# A helical minibinder against ribosomal protein bS16

The target is bS16, a protein of the small ribosomal subunit: MAAKIRLQRHGSKKRPFYFIVVADARSPRDGKFIQKLGTYNPLTIPATIELDRQKALEWLNKGATPTDTVRRILSFKGVLYLKHLLRGVKLGLFDEAAAMQKFTAWSAEHDEQIKKRTAKAIEERKAKRRVASAAPRRAAAPREESAPNATAEGNSE

The starting binder is an 84-residue minibinder: SEEEIFEIVKKAKDDKELIEGLFKLAEKYLKEKGSEETKQKFEEIYENRKKYSPTELKINLMFLFAQISGKSFEVYIIAIFKLN

A model of the two together, with the target as the first chain:
Amino acid sequence: MAAKIRLQRHGSKKRPFYFIVVADARSPRDGKFIQKLGTYNPLTIPATIELDRQKALEWLNKGATPTDTVRRILSFKGVLYLKHLLRGVKLGLFDEAAAMQKFTAWSAEHDEQIKKRTAKAIEERKAKRRVASAAPRRAAAPREESAPNATAEGNSE
Amino acid sequence: SEEEIFEIVKKAKDDKELIEGLFKLAEKYLKEKGSEETKQKFEEIYENRKKYSPTELKINLMFLFAQISGKSFEVYIIAIFKLN
């Protein structure tokens, strides 16, 4: 019996919203699931990831296989790093205090990076709105070069 | 809240005493402000406590305390794992 952790699409055609679910690999993508781990809303600024990290870690330890997109969410929310650190403790590479110190340091640095990306995205949106409400100029900033990544890998909270 | 955790950590001589004190504190908080979700999580952790290592129990209880209080889990990591 193979369990997958995958995104289940909800919302409307132009307003995607996702459940992060554990499901049997044989189940239809948008069908029944074993457990809901959280949600991913790509439409907010910044994109919103709600994740039960404890349950995600437990399922990974049971051998559940995340899809590539979910793996990026788990990495961004620190679940994969925590799993890696706990393995290091089990192997005797460092004690649990050192592991948790590393995790706390990662989390603080990661939060700072997210704050910078969010502030940049808000300022870019404000600048784009001012350009749109004023007479247009030719030099509108390219959205994709400066836009924050709105995929699941683009945010951690 | 996290001050009570610091006191339990100071008094505990080993992980067994620490975890026992944290379970008692979690029960107290759940009576005061537990949701159905947090009460169910507590029962799951407690029922499976022998399957978890002491480190895993500390992590699970940290997440539970953060969920009950609405505070950042880093506050509880610092207290439970004796970080400064």
């Amino acid at each position: 019996m193979a369990a997958k952790i995958r995104l289940q699409r909800h919302g409307s055609k132009k307003r995607p919203f996702y459940f992060i679910v554990v499901a049997d690999a044989r189940s239809p993508r948008d069908g029944k699931f074993i457990q809901k781990l959280g949600t991913y809303n790509p439409l907010t600024i910044p994109a919103t990831i709600e994740l039960d990290r404890q349950k995600a870690l437990e399922w990974l330890n049971k051998g559940a296989t995340p899809t590539d997109t979910v793996r990026r969410i788990l990495s961004f929310k620190g679940v994969l790093y925590l799993k890696h650190l706990l393995r290091g403790v089990k192997l005797g590479l460092f004690d649990e205090a050192a592991a948790m110190q590393k995790f706390t340091a990662w989390s603080a640095e990661h939060d700072e990076q997210i704050k910078k990306r969010t502030a940049k995205a808000i300022e870019e949106r404000k600048a784009k709105r001012r350009v749109a409400s004023a007479a247009p100029r030719r030099a509108a900033a390219p959205r994709e070069e400066s836009a924050p990544n709105a995929t699941a890998e683009g945010n951690s909270e | 809240s996290e001050e009570e955790i610091f006191e339990i950590v100071k008094k505990a001589k080993d992980d067994k005493e620490l975890i026992e004190g944290l379970f008692k504190l979690a029960e107290k908080y759940l009576k005061e402000k537990g949701s159905e979700e947090t009460k169910q999580k507590f029962e799951e952790i407690y029922e499976n406590r022998k399957k978890y290592s002491p480190t895993e129990l500390k992590i699970n209880l940290m997440f539970l305390f953060a969920q009950i209080s609405g505070k950042s889990f880093e506050v509880y990591i610092i207290a439970i794992f004796k970080l400064n």

The site is mostly helical. One stretch of the target, from D52 to N61, is rich in charged and polar side chains. Beside it lie the hydrophobic L82, L86, M100 and F103, with the acidic E96 and D111 nearby. The binder's helix 3 faces the polar stretch, helix 4 reaches from there to E96, and helix 5 and the loop after it lie along the target helix carrying M100.

Every structure, and every gain, loss or tie described here, is computed rather than measured. Each variant is built on the best design so far, the template, and compared with it.

## Helix 4, from Q54 to E96

The first mutation is T55A, in helix 4, where the binder's threonine lies against the target's E96 and hydrogen bonds to it. The prediction places this variant below the template, which stays as it is. No reliable bound structure emerges. Alanine cannot make the hydrogen bond, which may matter in this starting interface.

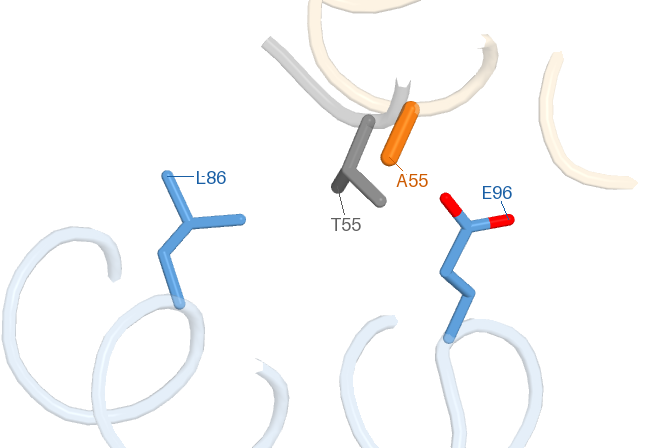
T55A near the target's L86 and E96, with the old side chain in gray, the new one in orange and target residues in blue. Each close-up shows one of several predicted models, with close polar atoms joined by dashes; the discussion ignores those that don't recur across predictions.

E56M and N60L come together in the same helix. Binder E56 only grazes the target's N61, while N60 rests on Q54. With the pair, predicted affinity goes up, and this becomes the template. M56 lies against the target's L57 and E58, and L60 against Q54 and E58. Binder I45 also picks up Q54 and T55 picks up L86, though E37 comes close to the like-charged D52. Nonpolar side chains probably suit L57 and the carbon stems of its polar neighbors, but the credit cannot be divided between the two mutations.

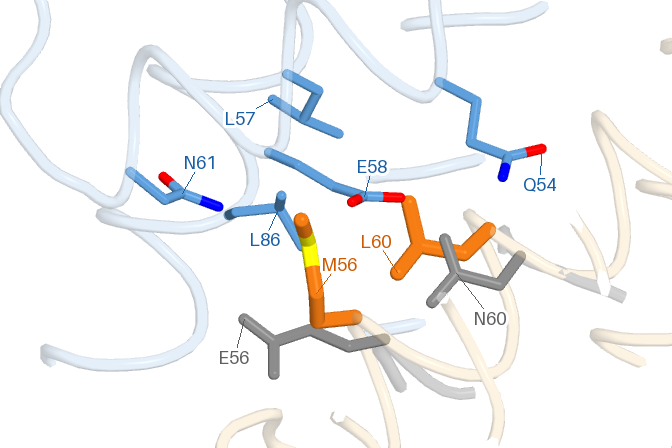
E56M and N60L with the target's Q54, L57, E58, N61 and L86.

T55A is now made on the new template, where the threonine touches the target's L86 as well as hydrogen bonding to E96. As far as predicted binding goes, it is about neutral, and T55 stays. The alanine still touches E96, while binder I45 loses Q54. Perhaps the packing around positions 56 and 60 makes the hydrogen bond more dispensable than it was at the start.

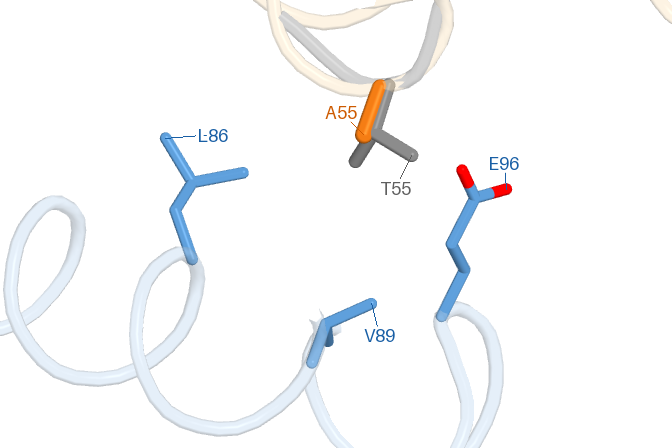
T55A with the target's L86, V89 and E96.

I59M changes a helix 4 residue that sits against the target's L82, L86 and M100. The model shows a large regression from the template, and the mutation is dropped. It gives no trustworthy placement for the binder. Methionine is also hydrophobic, so shape is the likelier problem: its longer, unbranched chain may not fit among those three residues.

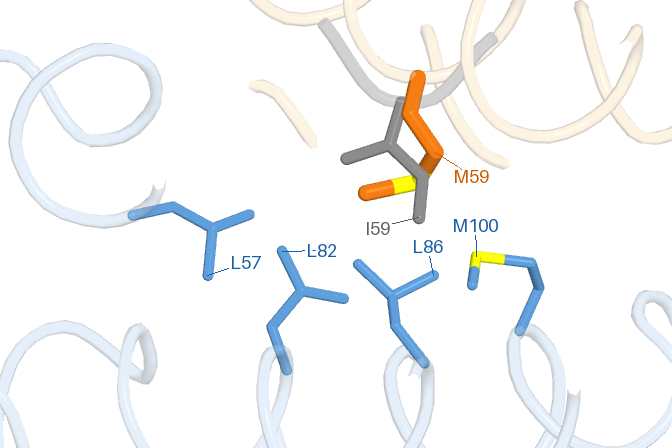
I59M among the target's L57, L82, L86 and M100.

## Helix 5, its loop and the M100 patch

E74R and I77R put two arginines into helix 5. Binder E74 hydrogen bonds to the target's S107 near the like-charged D111, and I77 lies on M100 and F103. For predicted binding, the pair is strongly detrimental and is discarded. The complex cannot be modelled with confidence. A positive charge near D111 is reasonable on paper, whereas one pressed against M100 and F103 is probably costly, though this variant cannot separate the two.

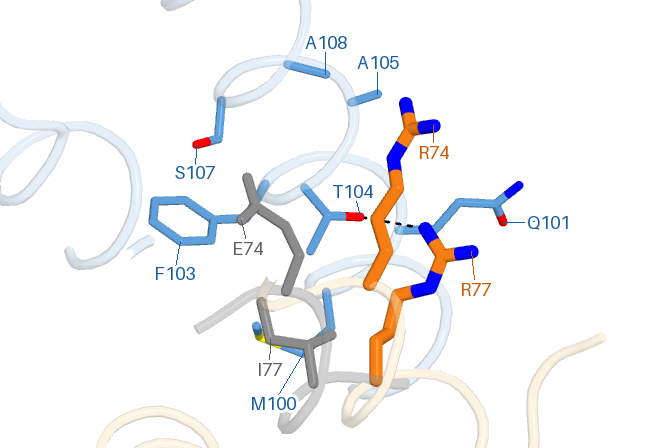
E74R and I77R beside the target helix that carries M100, F103, T104 and S107.

I77L changes that same contact with the target's M100 and F103 on its own. The calculation puts it above the template, and it is carried forward. Leucine touches the same two residues, while binder I45 and L60 lose Q54 and M56 loses E58. The contacts do not explain the gain. Leucine may fit the patch more comfortably, and it generally favors a helix more than isoleucine does.

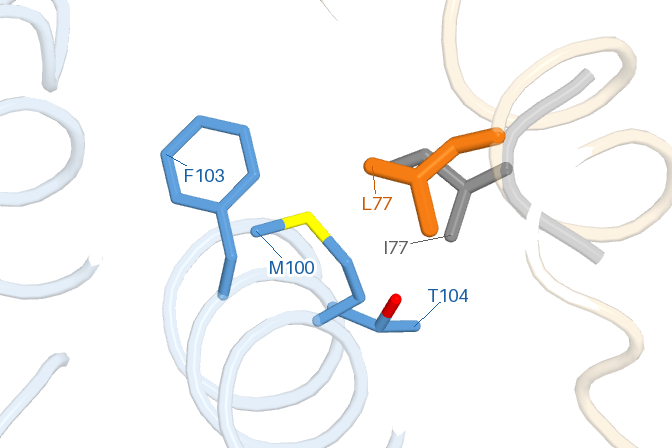
I77L against the target's M100, F103 and T104.

L83F lies in the loop after helix 5, where the leucine rests on the target's A97, M100 and Q101. Under this mutation, predicted affinity falls steeply, so L83 stays. No dependable bound structure results. A rigid aromatic ring may be too bulky for the surface that leucine covers.

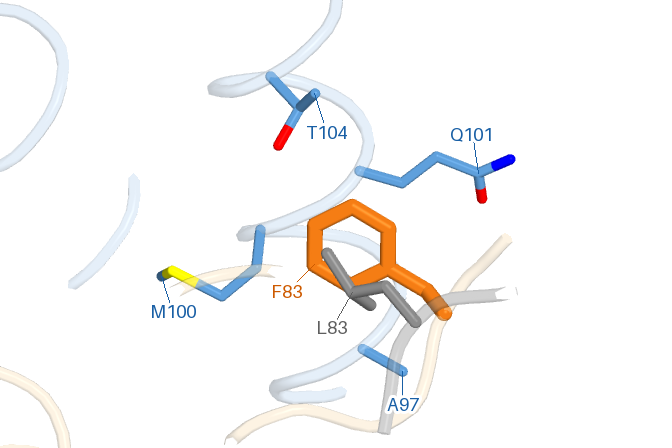
L83F with the target's A97, M100, Q101 and T104.

I59V shortens by one carbon the helix 4 side chain that meets the target's L82, L86 and M100. In terms of modelled binding it is beneficial, and it joins the template. Valine keeps only the M100 contact in this model, so added contact is not the explanation. Taken with I59M, the result suggests a tight space that prefers a short, branched side chain.

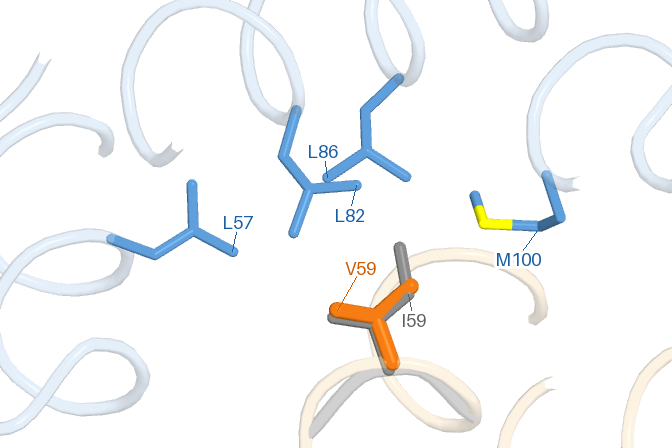
I59V among the target's L57, L82, L86 and M100.

## The charged margins

D15E lengthens an acidic residue in the binder's helix 2 that sits close to the target's E96. The prediction shows essentially no change from the template, which keeps D15. Glutamate leaves the same like-charge pairing in place, so any repulsion presumably remains. Binder K58 also stops packing against E96, with no evident cost.

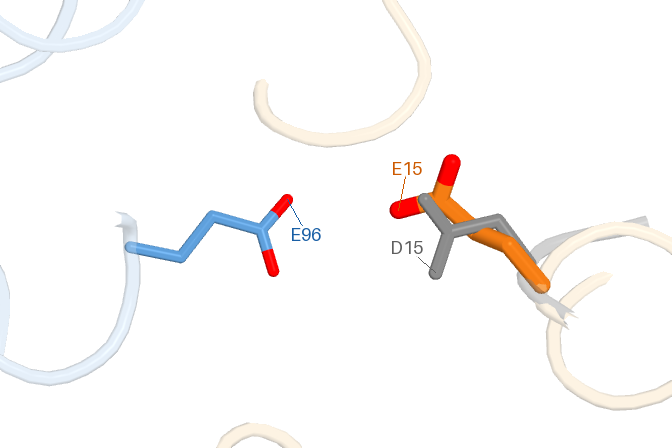
D15E near the target's E96.

E37Q and E44A remove two negative charges from helix 3. Binder E37 is near the target's D52, and E44 forms a salt bridge with K55 while lying close to E58. For predicted binding, the pair is roughly neutral and is not retained. Q37 and A44 hardly reach the target, but binder K41 and I45 gain contact with Q54, including a backbone hydrogen bond involving K41, and K58 loses its packing on E96. Removing two repulsions may offset the lost salt bridge, or these charges may simply count for little.

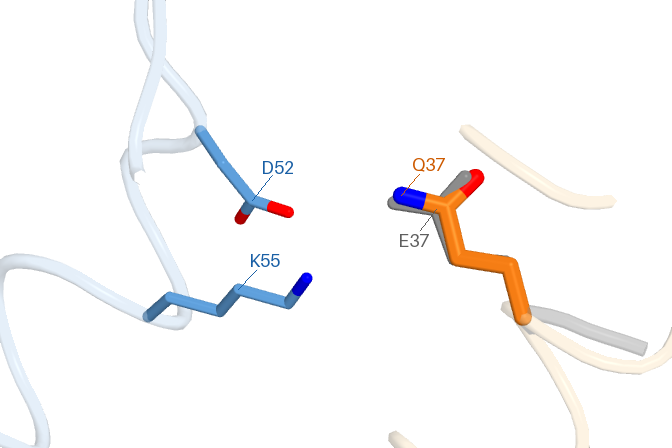
E37Q beside the target's D52 and K55.

## Positions facing F103, E58 and A97

L77Q puts a polar amide in place of the helix 5 leucine that covers the target's M100 and F103. The model places it far below the template, and leucine stays. Glutamine still touches M100 and makes hydrogen bonds to the M100 backbone and to T104. However, it gives up F103, and binder E74 loses its bond to S107. The new hydrogen bonds apparently do not repay those losses, which fits a patch that prefers a nonpolar partner.

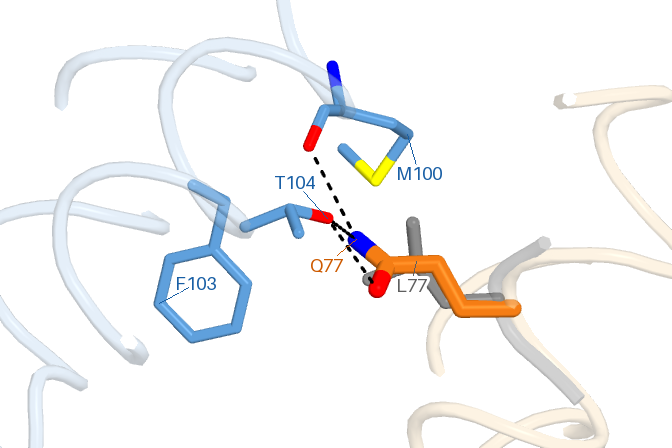
L77Q with the target's M100, F103 and T104.

E37M and L60A replace the helix 3 acid near the target's D52 and the helix 4 leucine resting on E58. Predicted affinity holds about steady, and the template is unchanged. M37 finds no lasting contact, and A60 touches Q54. Binder K41 gains contacts with D52 and Q54, E44 approaches the like-charged D52, and T55, K58 and V59 each lose some packing. A large side chain at 60 seems not to be essential, although the change at 37 could be masking a cost.

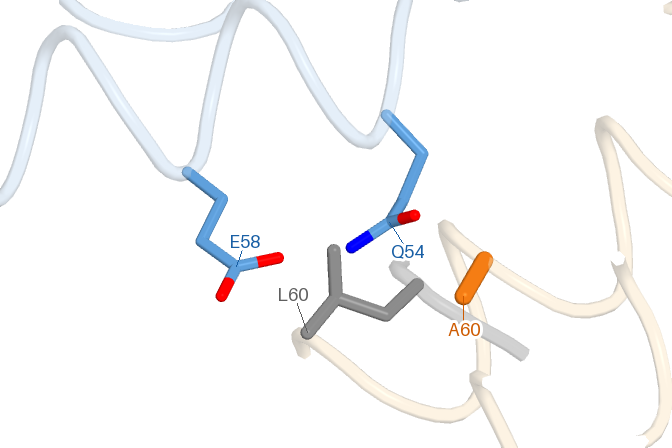
L60A with the target's Q54 and E58.

L77F offers the target's M100 and F103 an aromatic ring in place of leucine. As far as computed binding goes, it is severely detrimental and is not kept. Phenylalanine touches both residues, and the only loss elsewhere is the packing of binder K58 on E96, which neutral variants also lose. The contacts therefore say little about the drop. Most likely, position 77 requires a particular size and shape as well as hydrophobicity.

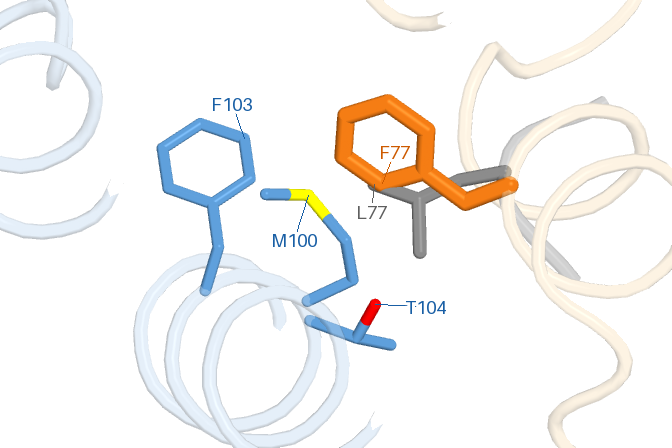
L77F against the target's M100, F103 and T104.

L77E and L83W change two binder leucines that share the target's M100, with L77 also touching F103 and L83 touching A97. The prediction is a large step down from the template, so both leucines remain. No convincing complex is obtained. A charge on the hydrophobic patch and a bulky ring in the loop could each be responsible, in line with the earlier single mutations at these positions.

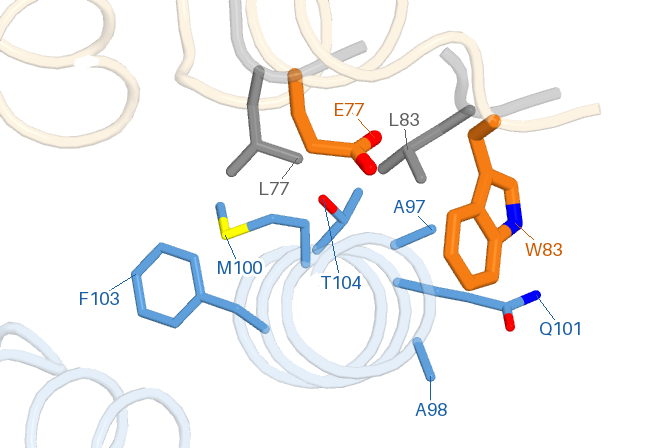
L77E and L83W along the target's A97, A98, M100, Q101, F103 and T104.

## Helices 3 and 4 along the R53 to N61 stretch

E44D and I45L are neighbors in helix 3. Binder E44 pairs with the target's K55 but is also close to E58, and I45 only brushes Q54 and E58. For predicted binding, the pair is beneficial, and it becomes the template. D44 keeps the salt bridge and is no longer close to E58, while L45 remains at the fringe. Binder K41, Y52 and M56 gain packing on Q54, N61 and L86 respectively, as T55 and K58 lose theirs on E96. The shorter acid may keep the attraction while shedding the repulsion, but the leucine could also help by settling the helix.

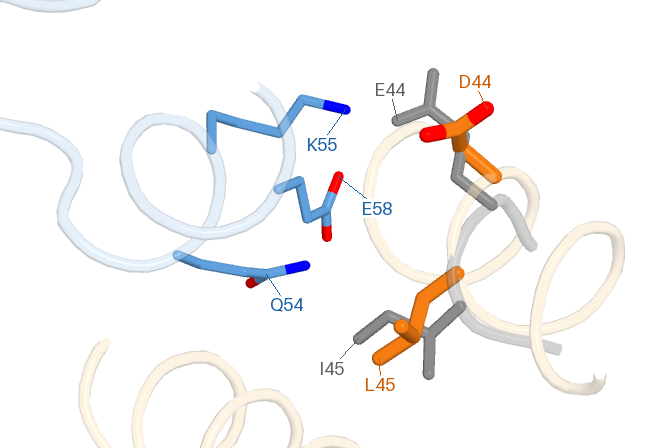
E44D and I45L with the target's Q54, K55 and E58.

K51D in helix 3 and L64N in helix 4 alter residues that scarcely reach the target, at N61 and Q54 respectively. The calculation puts this variant well below the template by a wide margin, and it is set aside. D51 stays marginal, and N64 gains a hydrogen bond to Q54, so the contacts do not account for the loss. L64 may support the binder's own fold, or the charge reversal may be unfavorable in the vicinity of the target's E58.

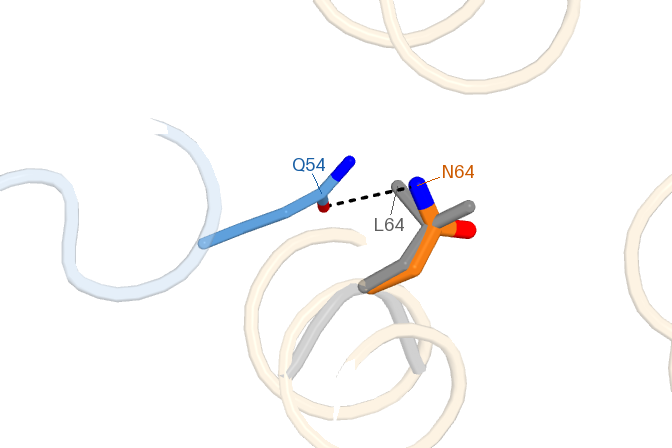
L64N beside the target's Q54.

M56K and F63L both fall in helix 4. Binder M56 rests on the target's L86, and F63 contacts R53, Q54, L57 and L82. Under these mutations, predicted affinity drops sharply, and neither is kept. The binder can no longer be placed reliably. Lysine would bring a charge to a hydrophobic contact, and leucine would cover less surface than the ring, so either or both could be the cause.

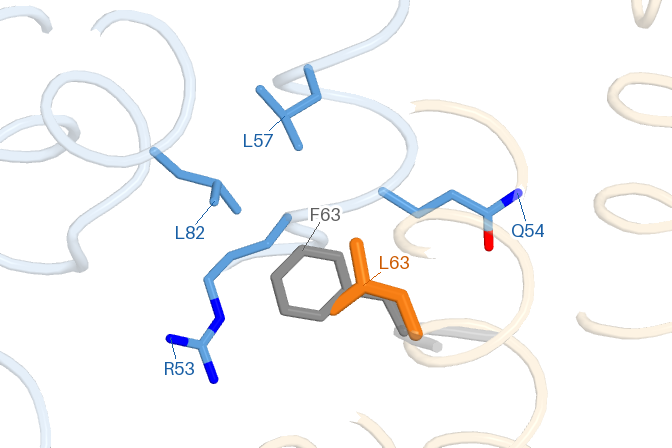
F63L, with the variant overlaid on the earlier design's pose, near the target's R53, Q54, L57 and L82.

## What the target favors

The best design carries E44D, I45L, E56M, I59V, N60L and I77L. It has a confidently modelled interface and is predicted to bind far better than the starting binder.

Its sequence is: SEEEIFEIVKKAKDDKELIEGLFKLAEKYLKEKGSEETKQKFEDLYENRKKYSPTMLKVLLMFLFAQISGKSFEVYLIAIFKLN

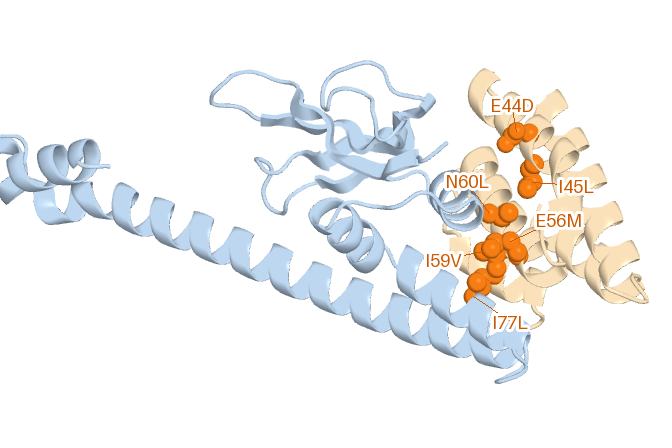
The final complex, with the target in pale blue, the binder in pale orange and the side chains that differ from the start as orange spheres.

The predictions favor closely fitted hydrophobic side chains over the target's L57, L82, L86, M100 and F103. The clearest preferences are a small, branched valine at binder position 59 and leucines at 77 and 83. The favored design also keeps M56 on L86 and F63 between R53 and L82, though these were changed only in paired mutations. F73 and F81 complete the packing but were never varied.

Around that core, the preferred design pairs binder K41 with the target's D52, D44 with K55 and K58 with E96, and has hydrogen bonds from T55 to E96 and E74 to S107. Positions 15, 37, 44 and 60 look comparatively tolerant, as does 55 once its neighbors are hydrophobic.

The predictions argue against methionine at 59, aromatic rings at 77 or 83, and polar or charged side chains at 77. They also caution against trading a leucine for a hydrogen bond: on this surface, the fit of the nonpolar side chains appears to matter more.